# A nanobody against a CENP-V/GFA domain protein

The surface this nanobody covers is built largely from β-strands, bordered by loops and short stretches of helix. It mixes isoleucine, methionine and aromatic side chains with a scattering of charged and polar ones. The target is a CENP-V/GFA domain-containing protein from the Agaricineae, and the sequence here may be one domain of it. All structures and binding outcomes below are computed by a model, and none is measured.

Target sequence: MSSSSSSSSPKVRKGSCLCQAIKYEVTGEPITFRICHCGNCKKASGSSFMSNLFFTGKQIRILTGEDKMKFYPDRNTSSGHALNRHFCTECGSNVFLTPTSPQAIAKDVKIVTTGTLDDPFSTPVKAELFPEQKADWVVGIHVQPSKPKL

Starting nanobody: QVQLQESGGGLVQAGGSLRVSCAASGRTFFINVMAWFRQAPGKEREFLAAMYNGGDTEYGDSVRGRFTISRDYAKNSVDLQLDGLRPEDTAVYYCAATYKSRRMSDPRSYHYWGQGTQVTVSS

The two are predicted to dock like this:
């Protein structure tokens, strides 16, 4: 029987919510990595920005706790289409976002919040969204694979 | 592992209205489309309407202008408002769900199905 599970298999990263009720895996590289400074992302995260890795649905496996997850359909978006913000009902962690525009649905886009990944990652930030709303004390975000000094 | 629960069926006089609801639970994260079908005795399952997560809709030809699909985010449900009901609308109404986004009028596109709710229209 051929061992098709050679060392060339795509990288798997694990993630979880704060209380560990939700556990997931992502396989392979994300489509993109974006930082969002909009007010909605600040309120959803309780932070000065939200940090988001974009995947397709087939790259994500939810291992446990999907029954402990709900979403808020955030319709206050520039496109008018809801951004579904998925969170753990036990601990409040915002784990996933799912955009609902026709283009995003056709591409099966699913977004993972980087703070719920268990390990650091080195994917470069591709874009900052709503940079005019960025807090003035937030420095050192590098938009491309530049120096990690700041 | 998606569970779909229909409700709201019943008996109604011709010309009347009913609202059927489909609540989804379980592993719903990956679901992109929810839809309604119906099946009368001895007939094939007929497509009525589909709701994409973003609010886009499709309708079957037989129900154009009479049925309206909508989403209730608070209840995590997809509802079908049945107006102008006729005796030929008598059927079991089924909720379905899928991660697919193409050929939404084809019942083979749907992986998850509810048990159905009976709608009976008297003359």

Numbering runs sequentially along each chain and follows no antibody scheme. At the start, the binder's CDR1 lies across the target's strands, reaching E66 at one end and I105, D108 and K110 at the other. CDR2 meets the target's T100 and I105, and S101 of CDR3 also touches I105. The binder's framework residue Y73 rests against the target's F71, P73 and R75. Each variant is made from, and compared with, the best design so far, which I call the template.

## 1. F30->L + N53->G

Once F30->L + N53->G is introduced, the nanobody is predicted to become a much weaker binder. In the template, F30 of CDR1 lies against the target's G57, I60 and I62, while N53 of CDR2 rests on the target's T100. Leucine is still hydrophobic but lacks the broad, flat ring, and glycine has no side chain to offer T100. Either loss could matter, and the variant has no reliable pose from which to judge. The template stays.

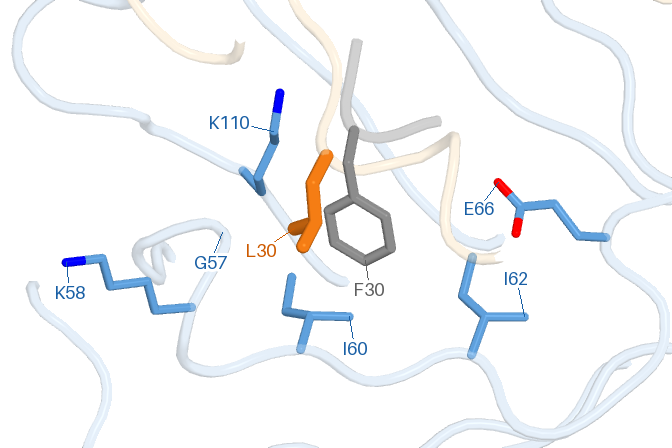
The binder's F30->L near target G57, I60 and I62, with the old side chain in gray, the new one in orange and target residues in blue. Throughout, dashed lines are the polar contacts of just the one model drawn; a bond that most other predictions lack is treated as absent in the text.

## 2. G54->H

The G54->H variant's predicted grip on the target is far looser than before. G54, in CDR2, only grazes the target's H81, T100 and I105, and with histidine there the model cannot settle on a binding mode. A lightly touching glycine is not necessarily a vacancy. The ring may not fit, or the loop may need a backbone conformation that glycine adopts most easily. G54 is kept.

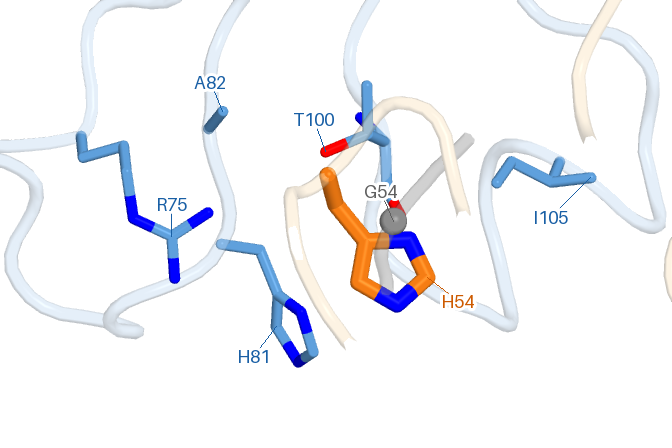
The binder's G54->H beside target H81, T100 and I105.

## 3. D56->I

With D56->I introduced, the computed affinity for the target falls. D56 sits at the edge of the CDR2 contact, just brushing the target's P102. A hydrophobic side chain can pair well with a proline ring, but this variant yields no dependable pose. So faint a contact does not explain the loss, though a β-branched residue might disturb the loop itself. The aspartate stays.

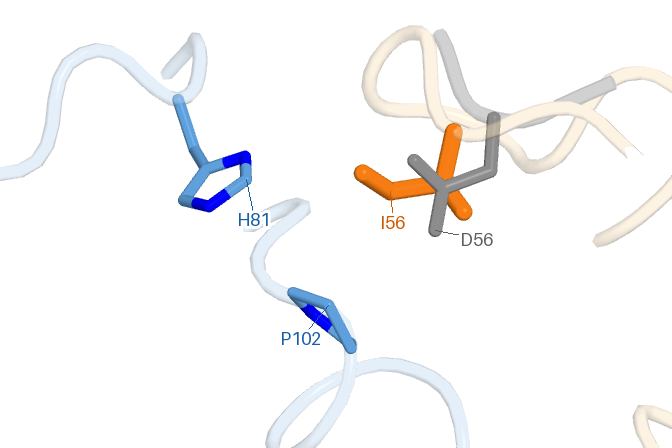
The binder's D56->I with target H81 and P102.

## 4. F29->L + Y52->F

Swap in F29->L + Y52->F and the nanobody ends up a far weaker binder in the prediction. F29 of CDR1 sits in a largely hydrophobic pocket lined by the target's I62, M69, H86, F96, T98 and K110, and its backbone hydrogen-bonds to the target's E66. Y52 of CDR2 leans on the target's I105.

Both changes look conservative, yet the model no longer places the binder convincingly. The short, forked leucine may fit the pocket poorly, or the tyrosine hydroxyl may matter in a way the contacts do not show. Neither change is kept.

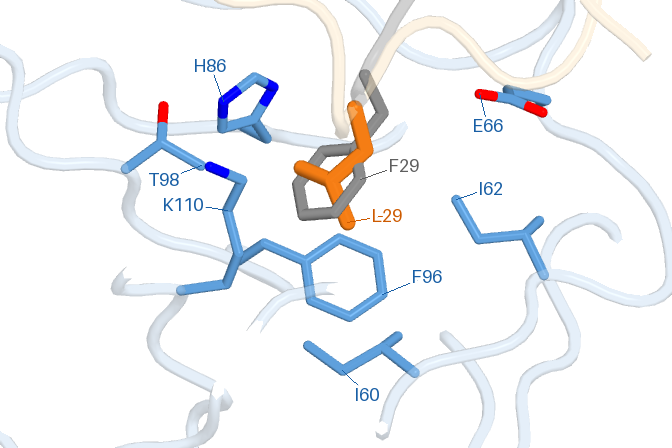
The binder's F29->L among target I62, H86, F96, T98 and K110.

## 5. R27->A + F29->Q

Introducing R27->A + F29->Q is expected to lower binding sharply. In the template, R27 of CDR1 lies along the target's E66, forms a salt bridge with it and hydrogen-bonds to the backbone of the target's I62. Alanine is too short and nonpolar to do that work. Glutamine, meanwhile, brings an amide to the pocket, where shedding its water is probably costly. There is no trustworthy pose, and the two effects cannot be separated. The template is unchanged.

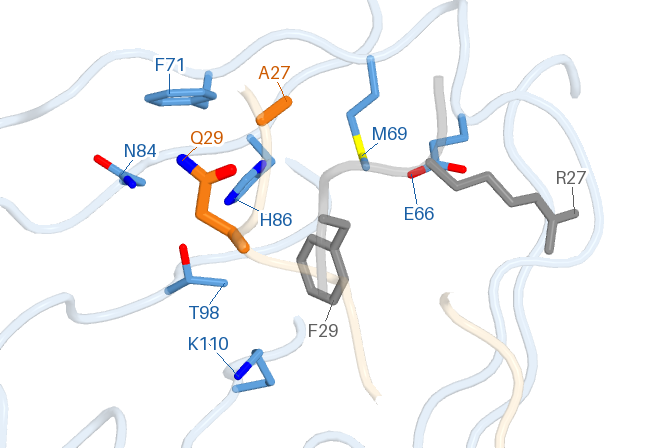
The binder's R27->A + F29->Q with target E66, M69, H86 and T98.

## 6. T28->S + F29->D

The prediction places T28->S + F29->D far below the template. T28, in CDR1, hydrogen-bonds to the target's E66 through its backbone, which serine could in principle also do. I suspect the aspartate more, since it replaces a large ring with a short, charged group among the target's I62, M69 and F96. That is an inference, because the changes come together and leave no credible pose. Both are dropped.

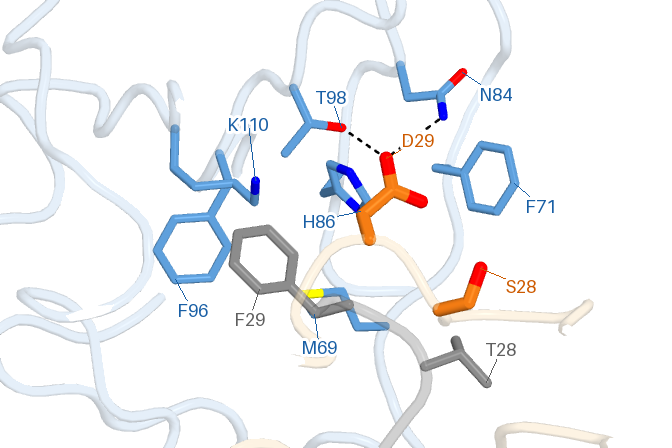
The binder's T28->S + F29->D near target M69, H86, F96 and K110.

## 7. R27->Q + N53->D

Once R27->Q + N53->D is introduced, the nanobody becomes a tighter binder in the model. Q27 still lies against the target's E66, but the salt bridge is gone, as is the hydrogen bond to the target's I62 backbone. D53 rests on the target's T100 just as the asparagine did.

These contacts do not explain the gain. Aspartate keeps the shape of asparagine while adding a charge, and the pair makes the binder less positive, which might suit a surface bearing the target's R75 and K110. Neither change can take the credit alone, but the salt bridge appears dispensable in this combination. This variant becomes the template.

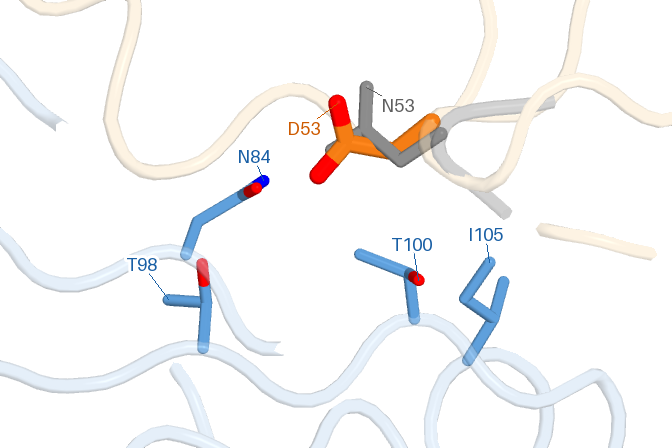
The binder's N53->D with target N84, T98, T100 and I105.

## 8. D56->E

The D56->E variant's modelled grip is looser than the template's. Glutamate keeps the charge and adds a methylene, and like the aspartate it only skims the target's P102, so the contacts offer no explanation. Since isoleucine also fares worse, the position may favor aspartate's particular geometry, perhaps to support the CDR2 loop. D56 remains.

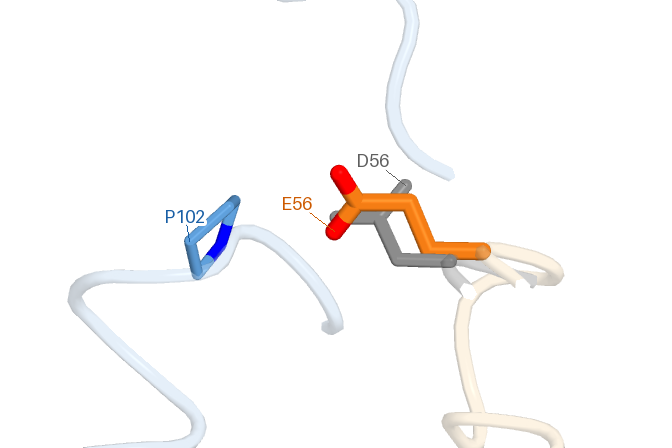
The binder's D56->E next to target P102.

## 9. N32->F

With N32->F introduced, predicted affinity falls steeply. N32, in CDR1, touches the target's I105 and hydrogen-bonds to its D108 and K110. An amide suits that spot because it can donate to a carboxylate and accept from a lysine. Phenylalanine could offer I105 a hydrophobic face, but it can make neither bond and is much bulkier. This probably explains why no well-defined complex emerges. N32 is retained.

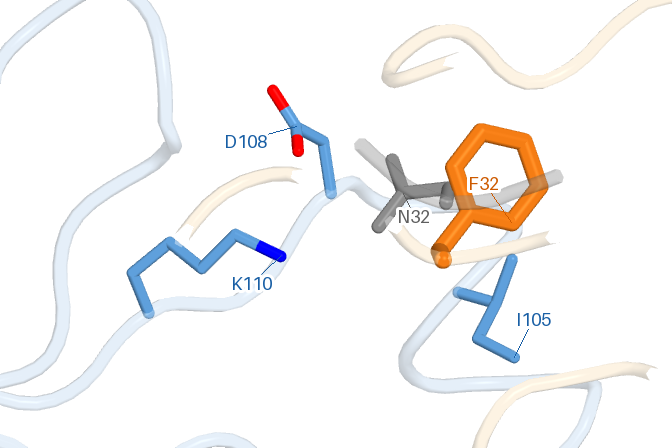
The binder's N32->F facing target I105, D108 and K110.

## 10. F30->D

Swap in F30->D and the design ends up, by prediction, a much weaker binder, with no pose the model is sure of. The phenylalanine covers the target's I60 and I62 and approaches G57, where the lack of a side chain lets a ring come close. A carboxylate would leave that nonpolar patch poorly covered and find little to pair with on it. This change stands alone, so it is direct evidence that position 30 matters. F30 stays.

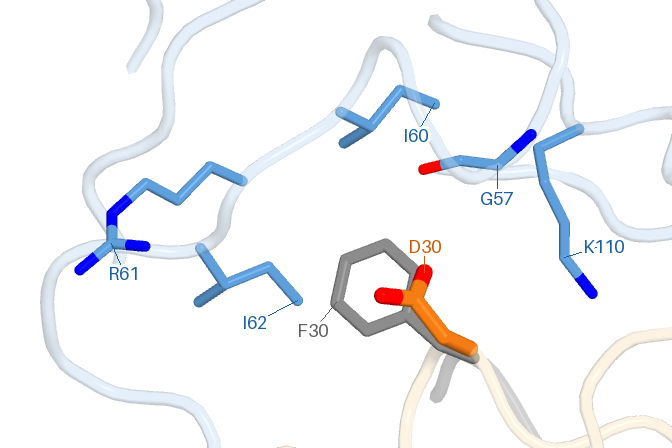
The binder's F30->D over target G57, I60 and I62.

## 11. Q27->K + D56->E

Introducing Q27->K + D56->E is predicted to lower binding. Lysine restores a positive charge near the target's E66, but it simply lies against that residue as glutamine does, without forming a salt bridge. E56 again makes only glancing contact with the target's P102. Because D56->E is unfavorable by itself, the lysine need not be at fault, although it does not make up the loss. The template keeps Q27 and D56.

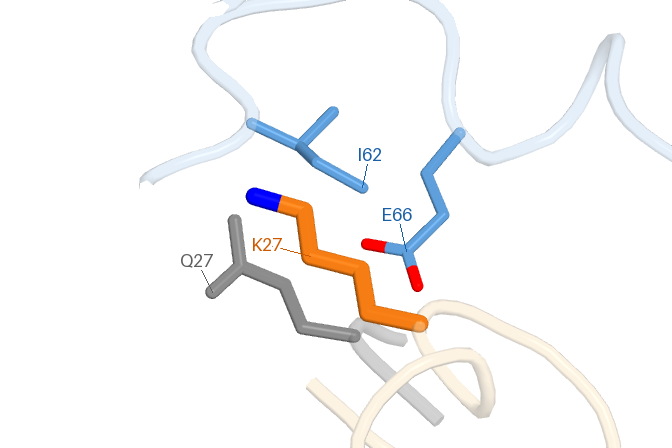
The binder's Q27->K alongside target I62 and E66.

## 12. D53->K + G54->E

D53->K + G54->E comes out far below the template in predicted binding. In the template, D53 sits on the target's T100, and G54 lightly touches T100 and I105. The variant reverses the charge at 53 and puts long side chains at both positions, and its placement on the target becomes uncertain. The result resembles that of G54->H, consistent with a need for glycine at 54, but the lysine may contribute too. Neither is carried forward.

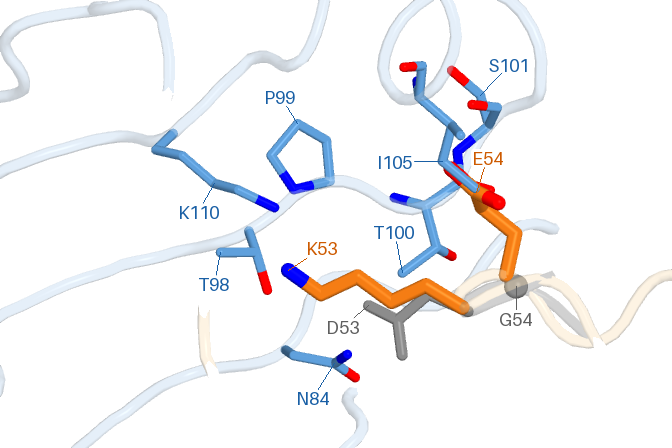
The binder's D53->K + G54->E, laid onto the earlier design's pose, near target N84, T100, I105 and K110.

## 13. N32->R

Once N32->R is introduced, the nanobody is expected to bind far more weakly, and no reliable pose is found. Arginine could in principle pair with the target's D108. However, it is much longer than asparagine, cannot accept a hydrogen bond from the target's K110, and would bring a like charge close to that lysine. Together with the phenylalanine result, this suggests a site that wants a compact group able both to donate and to accept. N32 stays.

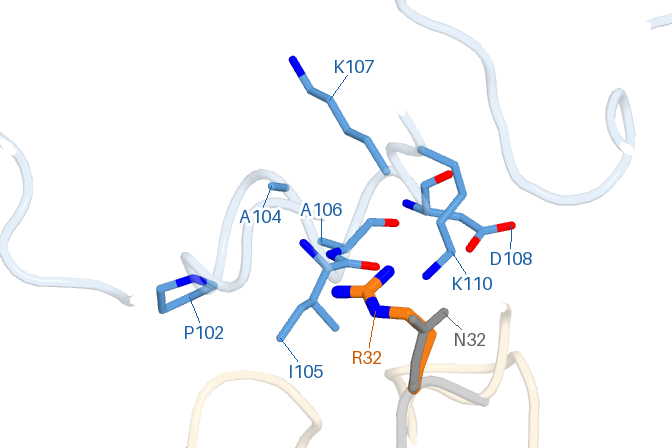
The binder's N32->R, laid onto the earlier design's pose, with target I105, D108 and K110.

## 14. T28->N

The T28->N variant's computed hold on the target is looser than before. N28 keeps the backbone hydrogen bond to the target's E66, and the neighboring binder residue F29 even gains a backbone bond to the target's K110. The contacts therefore do not account for the decline. Threonine's β-branch may help shape CDR1 in a way asparagine does not. T28 is kept.

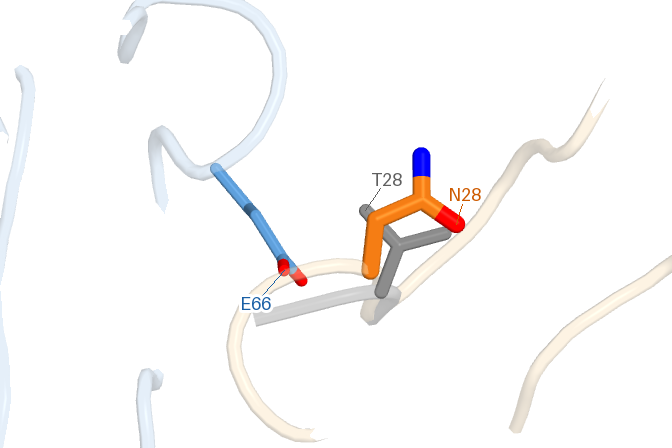
The binder's T28->N beside target E66.

## 15. F29->M

With F29->M introduced, predicted affinity rises substantially. Methionine keeps the hydrophobic contacts with the target's I62, M69, F96 and T98, while giving up the ring's packing against H86 and K110. The backbone hydrogen bonds from binder residues 28 and 29 to the target's E66 disappear, and the M29 backbone bonds to the target's K110 instead.

A bond to K110 also appears in the less favorable T28->N variant, so it is unlikely to be the whole explanation. My inference is that a flexible, unbranched, nonpolar chain adapts to the pocket and lets CDR1 seat better. That would fit the poor showing of branched leucine, polar glutamine and charged aspartate, although each came with a second change. This variant becomes the template.

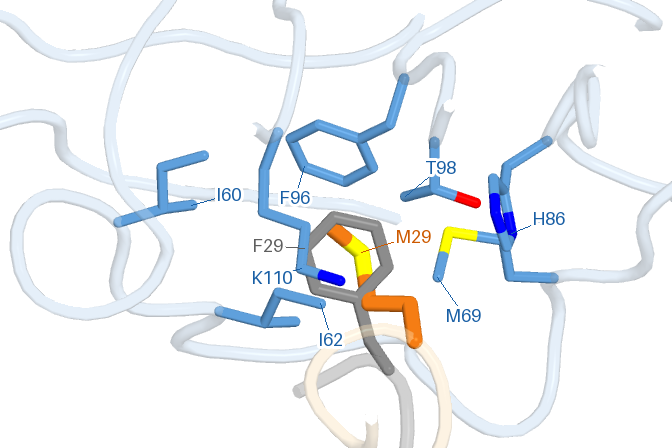
The binder's F29->M among target I62, M69, F96, T98 and K110.

## What this target wants from a binder

The best design carries R27->Q + F29->M + N53->D. It is predicted to bind far better than the starting nanobody, and its interface is modelled with confidence.

Final nanobody: QVQLQESGGGLVQAGGSLRVSCAASGQTMFINVMAWFRQAPGKEREFLAAMYDGGDTEYGDSVRGRFTISRDYAKNSVDLQLDGLRPEDTAVYYCAATYKSRRMSDPRSYHYWGQGTQVTVSS

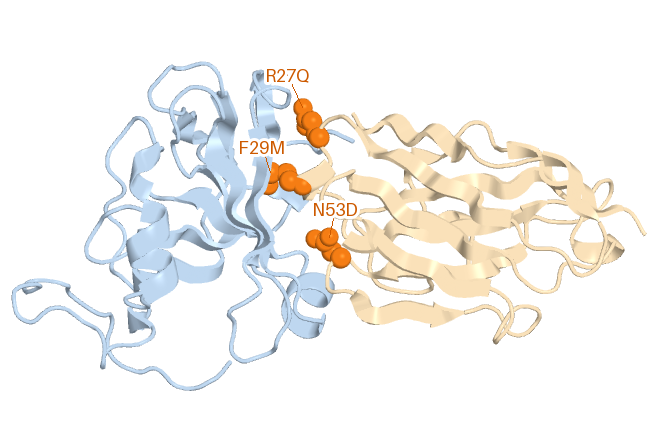
The whole final complex, with the target in pale blue, the binder in pale orange and the side chains that differ from the start as orange spheres.

The predictions favor an interface centered on CDR1. They prefer methionine at binder position 29, in the pocket formed by the target's I62, M69, F96 and T98. Next to it they favor a broad hydrophobic side chain, F30, over the target's G57, I60 and I62, and a compact amide, N32, between the target's D108 and K110.

Around this core, Q27 and D53 are favored as a pair. In the final model, Q27 lies on the target's E66 and hydrogen-bonds to the I62 backbone, while D53 rests on the target's T100 and hydrogen-bonds to N84. The binder's Y52 and S101 touch the target's I105, its Y99 meets K58, and its Y73 lies on F71 and P73 and hydrogen-bonds to R75. None of those binder residues is tested on its own.

The predictions argue against a carboxylate at binder position 30, bulky residues at 32 and, less directly, polar or charged ones at 29. They also favor leaving the binder's T28, G54 and D56 alone: these touch the target only lightly or through the backbone, yet every variant that replaces one is predicted to bind less well.